User: The target is Swi5-dependent recombination DNA repair protein 1 homolog, from Ixodidae.

Target sequence: MESPTPEEKAPRSKDLLENDPALLQKAISNAQREVSRKEDILRQLNIVKSHRKKNQEEPITELIQQWRSAAQQAILDFQQHMAEPRPGLKDILANFQIEPSVIGYSEDDDCFV

Starting minibinder: MSKLIEQIKSDPVIQSFIANGGSGEEDAEEIYKALKKYLPDIDPKELNLIIIALGIYSMLGEKEKAWEILEKFIKKLQ

Computed backbone of the complex, before any changes:
Amino acid sequence: MESPTPEEKAPRSKDLLENDPALLQKAISNAQREVSRKEDILRQLNIVKSHRKKNQEEPITELIQQWRSAAQQAILDFQQHMAEPRPGLKDILANFQIEPSVIGYSEDDDCFV
Amino acid sequence: MSKLIEQIKSDPVIQSFIANGGSGEEDAEEIYKALKKYLPDIDPKELNLIIIALGIYSMLGEKEKAWEILEKFIKKLQ
């Protein structure tokens, strides 16, 4: 004959987990937290995917133009550093082995475009 | 200032290249690889233009302008 105490009955651990509302609520909360974590990861991946698509279509083109402008200005500043008579742009580009089409130099107009 | 710009400013290969005026102590491959880490989608010919621009301003003693150019481009990627 056994007379269990109401608050400290210690059945098998399986029964305790199934009958203890605090343990069940903890398990539910842990599962909800894991779902929220996975949803946050998916949301962050979608934001990154959308941001990269926009950058490829517009900011990369703008960045290439800014690169070329900075390189053109550097070549012009180098030319101004040289003693007179200063070398022409074509000669400077040849010295650095820069292809005219890459930097936007027009050989016909002898200027940057 | 973004975390990427802080990483670039503390990169020893990039610091040495800009400080030494592209004097040839760094292998061109080394500075290319160092910058590629921060500009992974850039066309190789365009990256070489940036290397030349940074080198020119470093040779001219305008090291602050070289850093300004590099920071300007990194900022646009954010």

All structures and outcomes here are computed predictions, with no binding measurements behind them.

Binder I52 rests against target F96 and I98, and binder F73 against target L63 and W67. Which is predicted to bind more tightly, I52L/F73V or the starting design?

Model: The starting design. The variant has no reliably modelled pose. Valine may cover the target's W67 poorly, but the two replacements cannot be judged separately.

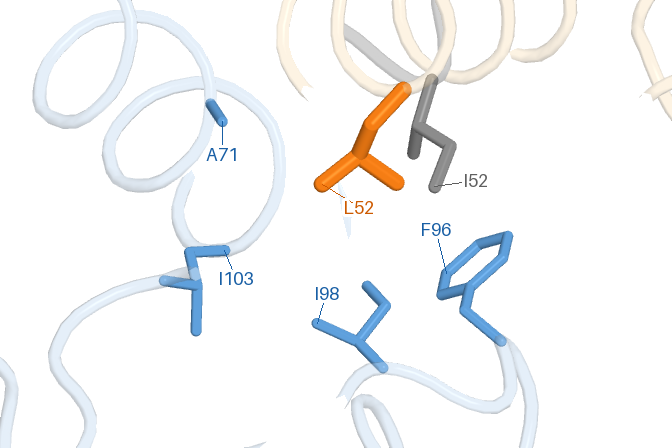
I52L near target F96 and I98, with the old side chain gray, the new one orange and target residues blue. Throughout, dashed lines are the polar contacts of just the one model drawn; the description keeps to bonds found in a majority of the models.

User: Say we make I52H/A53I, changing that same isoleucine and an alanine that grazes target A70, A71 and A74. Gain, loss or no real change?

Model: A predicted loss, with the binder's placement uncertain. Histidine may be too polar for its hydrophobic neighbors, or isoleucine too bulky for the alanine's space.

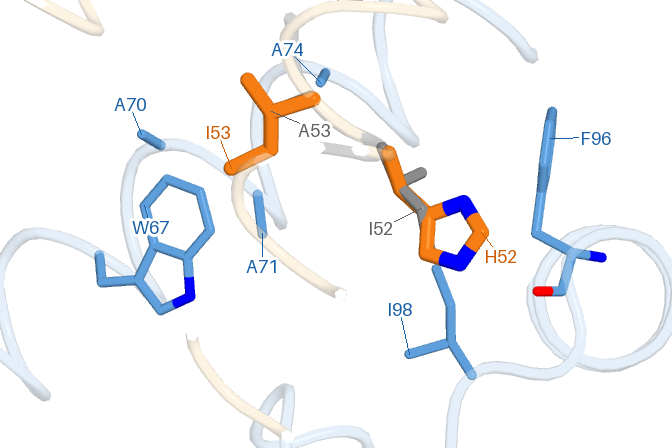
I52H/A53I near target A70, A71, A74, F96 and I98.

User: Binder L60 touches target D77 and H81. Does L60M sacrifice binding strength?

Model: No, predicted strength improves, making this the current lead. Methionine keeps both contacts and adds target F78, probably because its flexible chain reaches farther. The pose shifts: binder E46 gains a hydrogen bond to target W67, while binder K45 loses its salt bridge to target E99.

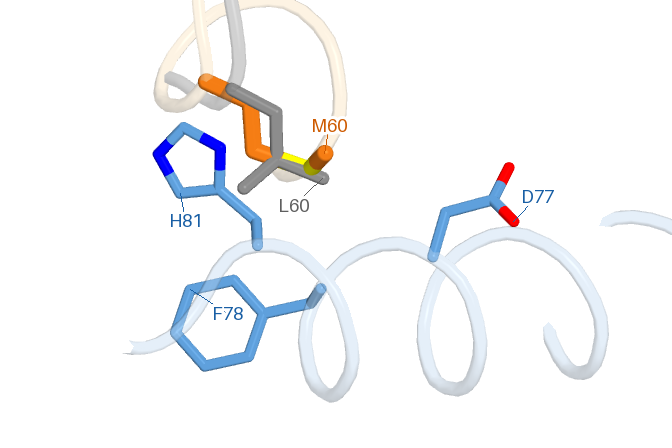
L60M with target D77, F78 and H81, the old binder overlaid on the new pose.

User: Binder I52 now leans on target I98. With I52M, does the binder hold on any differently?

Model: Yes, its predicted hold is much weaker. Methionine reaches target I75, F96 and I98, but in a different pose. Branched isoleucine may seat the helix better.

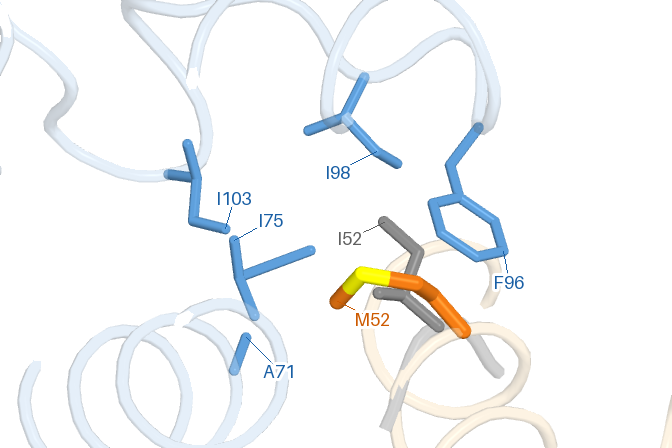
I52M with target I75, F96 and I98, the old binder overlaid on the new pose.

User: Binder I50 sits against target W67, which binder K72 only brushes. Tell me plainly whether I50E/K72E helps or harms.

Model: It harms predicted binding. The binder sits differently, and neither glutamate keeps a stable contact. Putting a charge where isoleucine covered the tryptophan is a plausible cause, though it is not isolated here.

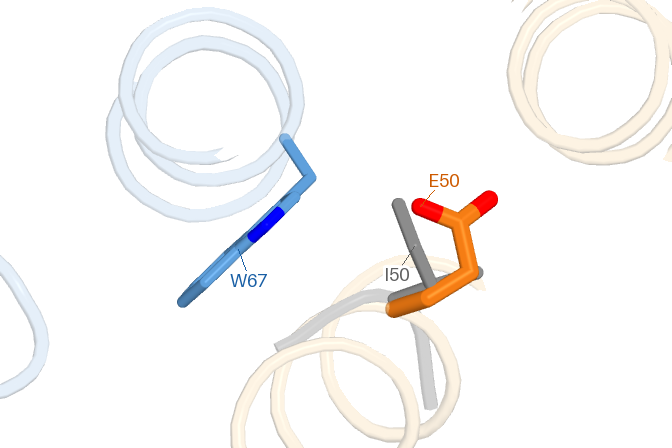
I50E with target W67, the old binder overlaid on the new pose.

User: Binder Y57 lies against target A74 and D77 and hydrogen-bonds to the latter. Does Y57L compromise binding relative to the current lead?

Model: Yes, severely, according to the prediction, and no dependable pose emerges. Leucine has neither ring nor hydroxyl, so both packing and hydrogen bonding probably suffer.

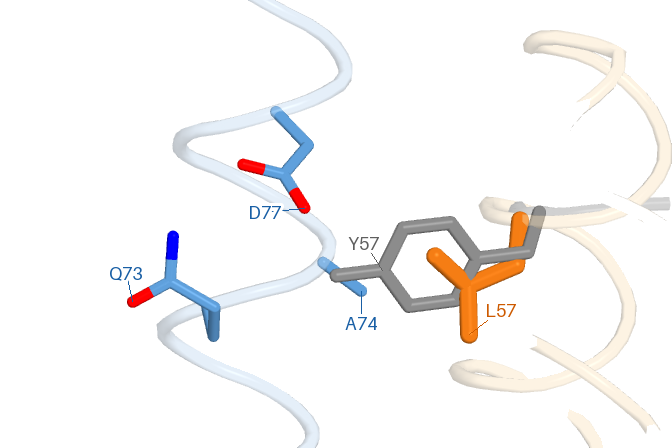
Y57L overlaid on the earlier pose, with target Q73, A74 and D77.

User: Binder L49 contacts target W67 and R68, binder M60 meets target D77, F78 and H81, and binder L77 skims target L63. Which should bind more tightly, L49G/M60H/L77V or the current lead?

Model: The current lead, by a wide predicted margin. The variant cannot be placed reliably. Glycine removes a packing side chain and may loosen the helix, though the other replacements could contribute.

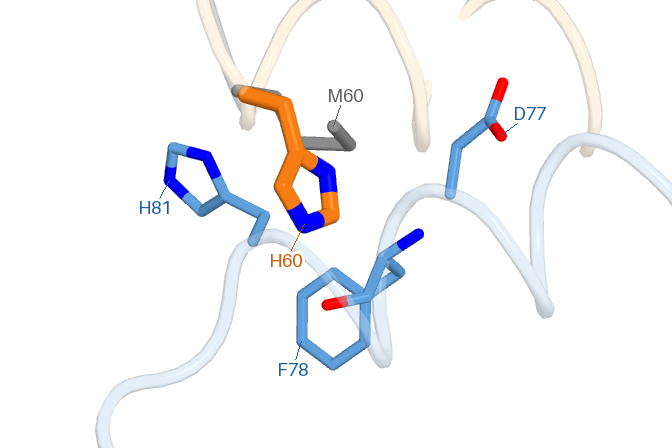
M60H overlaid on the earlier pose, with target D77, F78 and H81.

User: Binder E25 has no regular partner, Y57 hydrogen-bonds to target D77, and binder K76 touches target W67 and hydrogen-bonds to target Q66. Is E25I/Y57F/K76E a gain, a loss or neither?

Model: A large predicted loss, leaving the pose unresolved. Phenylalanine lacks the bonding hydroxyl and glutamate reverses the lysine's charge, so either could matter.

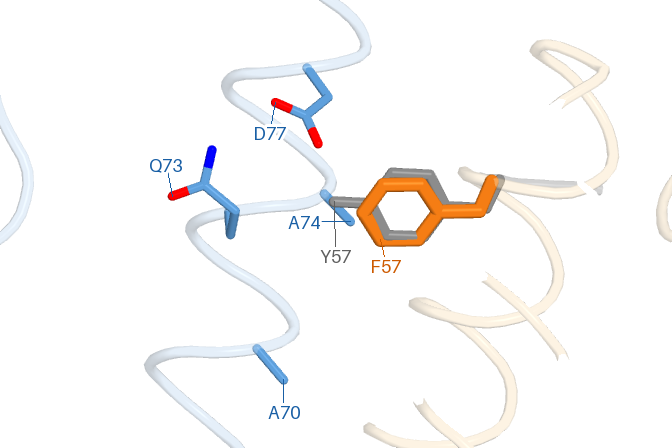
Y57F overlaid on the earlier pose, with target A74 and D77.

User: I52V/A53E changes the binder's contact with target I98 and its light touch on target A70, A71 and A74. Does it sacrifice strength?

Model: Yes, predicted strength falls sharply, with no trustworthy pose. Glutamate may fit badly against the alanines, and valine may leave a gap.

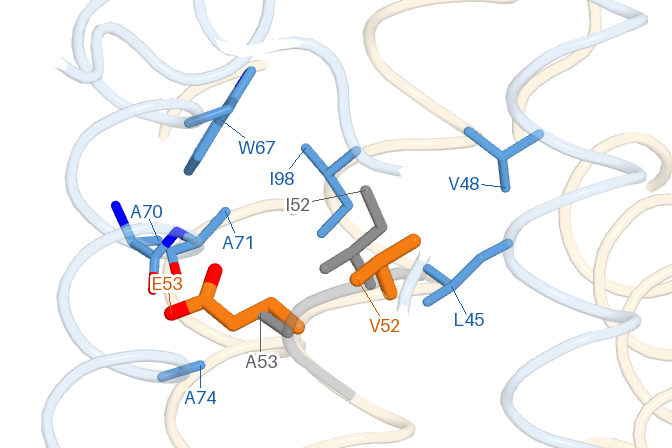
I52V/A53E overlaid on the earlier pose, with target A70, A71, A74 and I98.

User: Binder E46 lies along target L63, I64 and W67, hydrogen-bonding to the tryptophan. Does E46D change the hold?

Model: Yes, the modelled hold weakens. The pose changes, and aspartate touches only target W67. Since the charge is the same, the shorter reach is the likely problem.

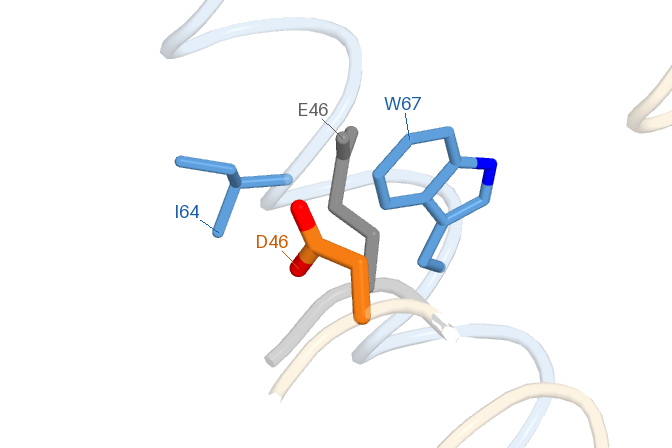
E46D with target I64 and W67, the old binder overlaid on the new pose.

User: Does I50W, replacing the binder isoleucine against target W67, help or harm?

Model: It harms predicted binding greatly, and no convincing complex forms. A second tryptophan may be too large to fit there.

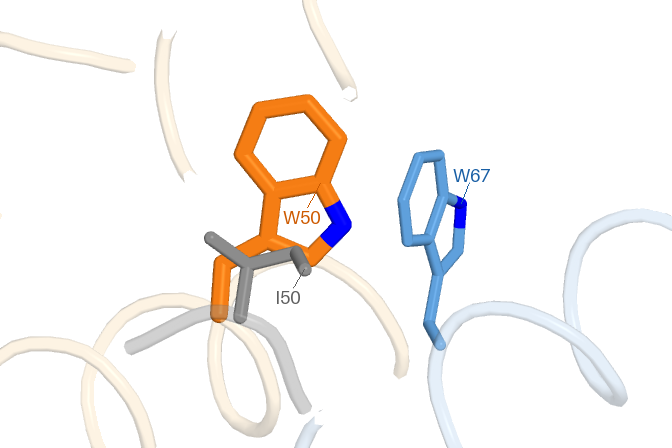
I50W overlaid on the earlier pose, with target W67.

User: Does M60P, replacing the methionine against target D77, F78 and H81, compromise binding?

Model: Yes, predicted binding is far worse, and the placement is uncertain. Proline probably distorts the helix while also giving up methionine's reach.

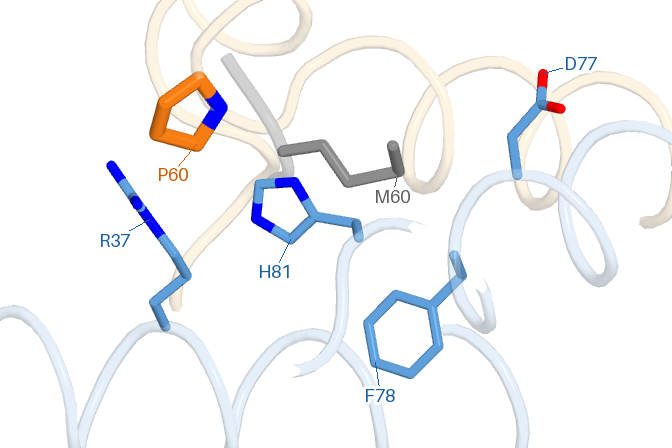
M60P overlaid on the earlier pose, with target D77, F78 and H81.

User: Binder F73 rests on target W67. Which is expected to bind more tightly, F73S or the current lead?

Model: The current lead. Serine still touches the tryptophan, but the pose shifts and binder K45 leaves target I64. A small polar group likely covers the ring less well.

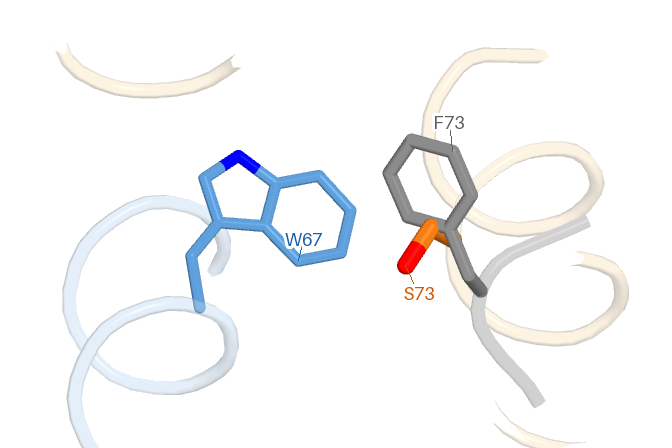
F73S beside target W67.

User: Binder E46 contacts target L63, I64 and W67, and binder L49 contacts target W67 and R68. Say we introduce E46L/L49Y. Gain, loss or no real change?

Model: A large predicted gain, and both join L60M in the current lead. In a shifted pose, leucine keeps glutamate's three neighbors without its hydrogen bond. Tyrosine spans target W67, R68, A71, V102 and I103 and hydrogen-bonds to the V102 backbone. Binder I69 also reaches target W67. A better hydrophobic match and tyrosine's longer reach may both contribute.

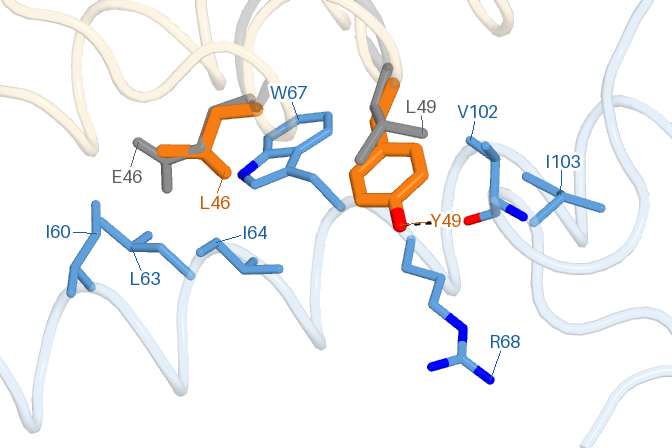
E46L/L49Y with target L63, I64, W67, R68, V102 and I103.

User: Binder E25 now grazes target Q97, binder I56 contacts target A74, I75, F78 and F96, and binder loop residue E62 has no lasting contact. Does E25K/I56A/E62L sacrifice strength?

Model: No, predicted strength improves, and this becomes the current lead. Alanine touches only target A74, while lysine and leucine add no contacts. Binder I52 gains target I75 and I103, and binder Y49 trades target I103 for I64. The smaller alanine may let the helix settle, but the contacts do not establish which replacement helps.

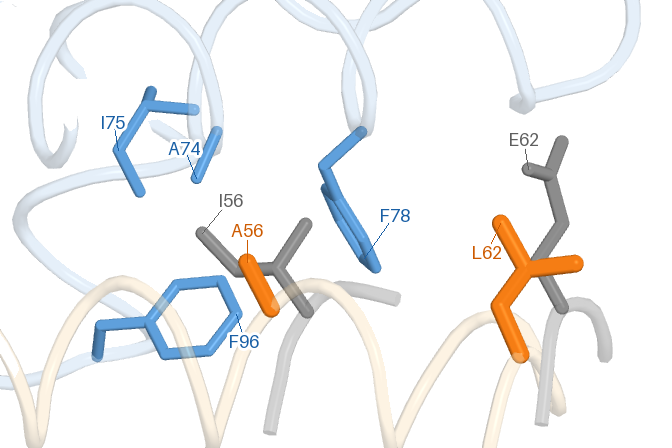
I56A/E62L with target A74, I75, F78 and F96.

User: Binder I52 now meets target A71, I75, I98 and I103, binder A56 touches target A74, and binder L77 brushes target L63. Does I52L/A56S/L77P hold on differently?

Model: Yes, far more weakly in the prediction. Leucine adds target F96, serine retains target A74, and proline makes no consistent contact. These contacts do not explain the drop. Proline may disturb its helix, or serine may be too polar for the site.

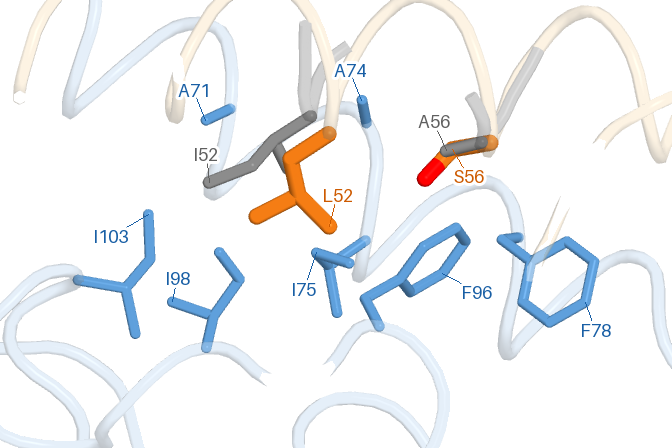
I52L/A56S with target A71, A74, I75, F96, I98 and I103.

User: Binder K72 and L77 lightly touch target W67 and L63, respectively. Does K72E/L77V help or harm?

Model: Neither, really. Predicted binding is about equal, so the current lead stays. Glutamate still grazes the tryptophan, and valine settles against target L63 as binder K76 leaves it. This tolerance hints that the earlier losses involving K72E or L77V came from the accompanying replacements.

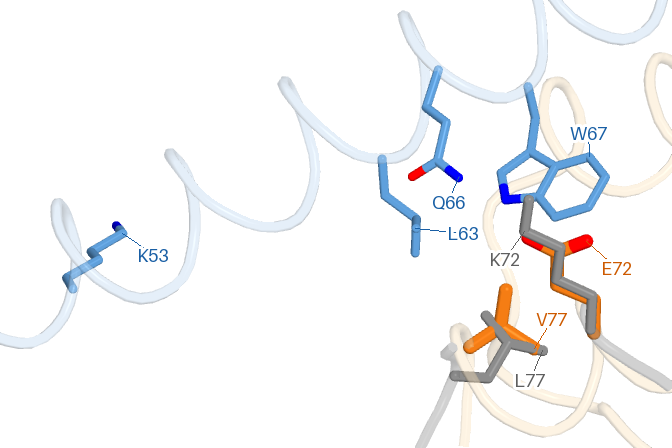
K72E/L77V with target L63, Q66 and W67.

User: Binder L46 nestles against target L63, I64 and W67. Does L46Y compromise binding?

Model: Yes, the predicted loss is large. Tyrosine keeps target I64 and W67 but loses L63. Binder I50 and I69 also leave the tryptophan, although binder L77 gains it. The bigger ring probably disrupts the surrounding fit.

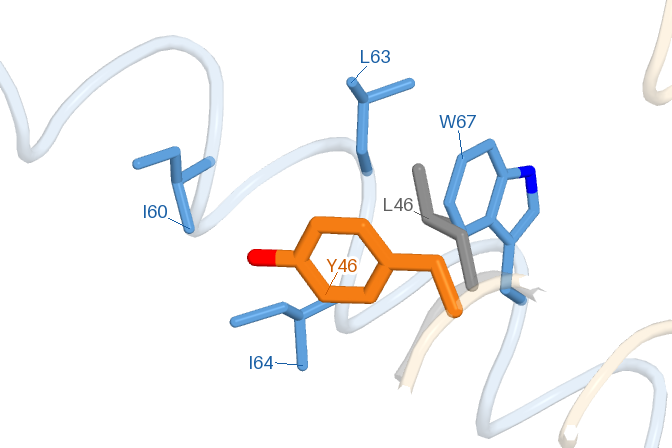
L46Y with target L63, I64 and W67.

User: Binder F73 still lies against target W67. Which should bind more tightly, F73N or the current lead?

Model: The current lead is predicted to bind much more tightly. Asparagine touches the tryptophan and even hydrogen-bonds to it. Together with F73S, this suggests that broad nonpolar coverage matters more here than a hydrogen bond.

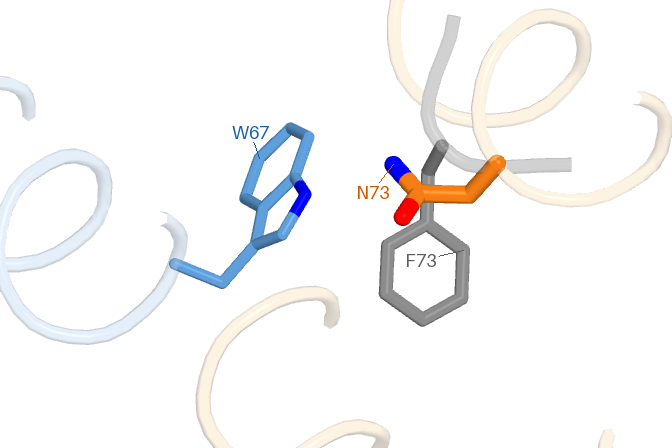
F73N beside target W67.

User: Which design comes out best overall?

Model: The one carrying E25K/E46L/L49Y/I56A/L60M/E62L. It is predicted to bind far better than the start, with a confidently modelled interface.

Its sequence: MSKLIEQIKSDPVIQSFIANGGSGKEDAEEIYKALKKYLPDIDPKLLNYIIIALGAYSMMGLKEKAWEILEKFIKKLQ

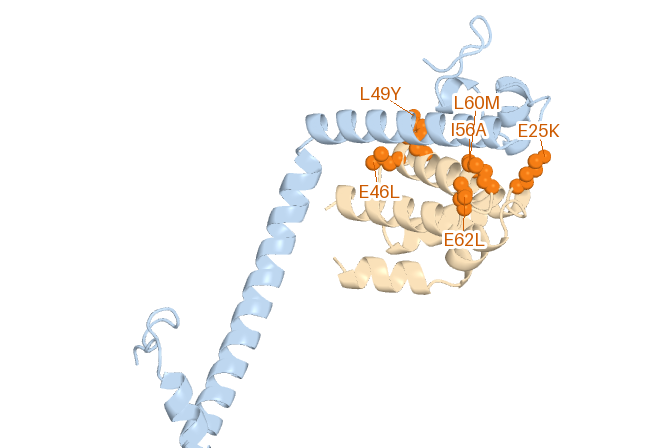
The final complex, with the target pale blue, the binder pale orange and side chains that differ from the start as orange spheres.

User: What does this target want from a binder?

Model: The predictions favor a closely fitted nonpolar surface around target W67, supplied by binder L46, Y49, I50, I69 and F73. Leucine at 46 and tyrosine at 49 are favored as a pair, with the tyrosine also bonding to the target's V102 backbone.

Farther along the binder, they favor isoleucine at 52 against target I75, I98 and I103, tyrosine at 57 bonding to target D77, and flexible methionine at 60 against target F78 and H81. Binder M59 adds packing against target F78 and F96, and binder K76 a hydrogen bond to target Q66. Alanine appears to suit binder positions 53 and 56, though that evidence comes only from combined replacements.

In the binder, the predictions argue against aspartate or tyrosine at 46, tryptophan and probably charge at 50, methionine at 52, leucine at 57, small polar residues at 73, and proline in the contacting helices. An extra contact or hydrogen bond seems to pay only when the surrounding fit is preserved.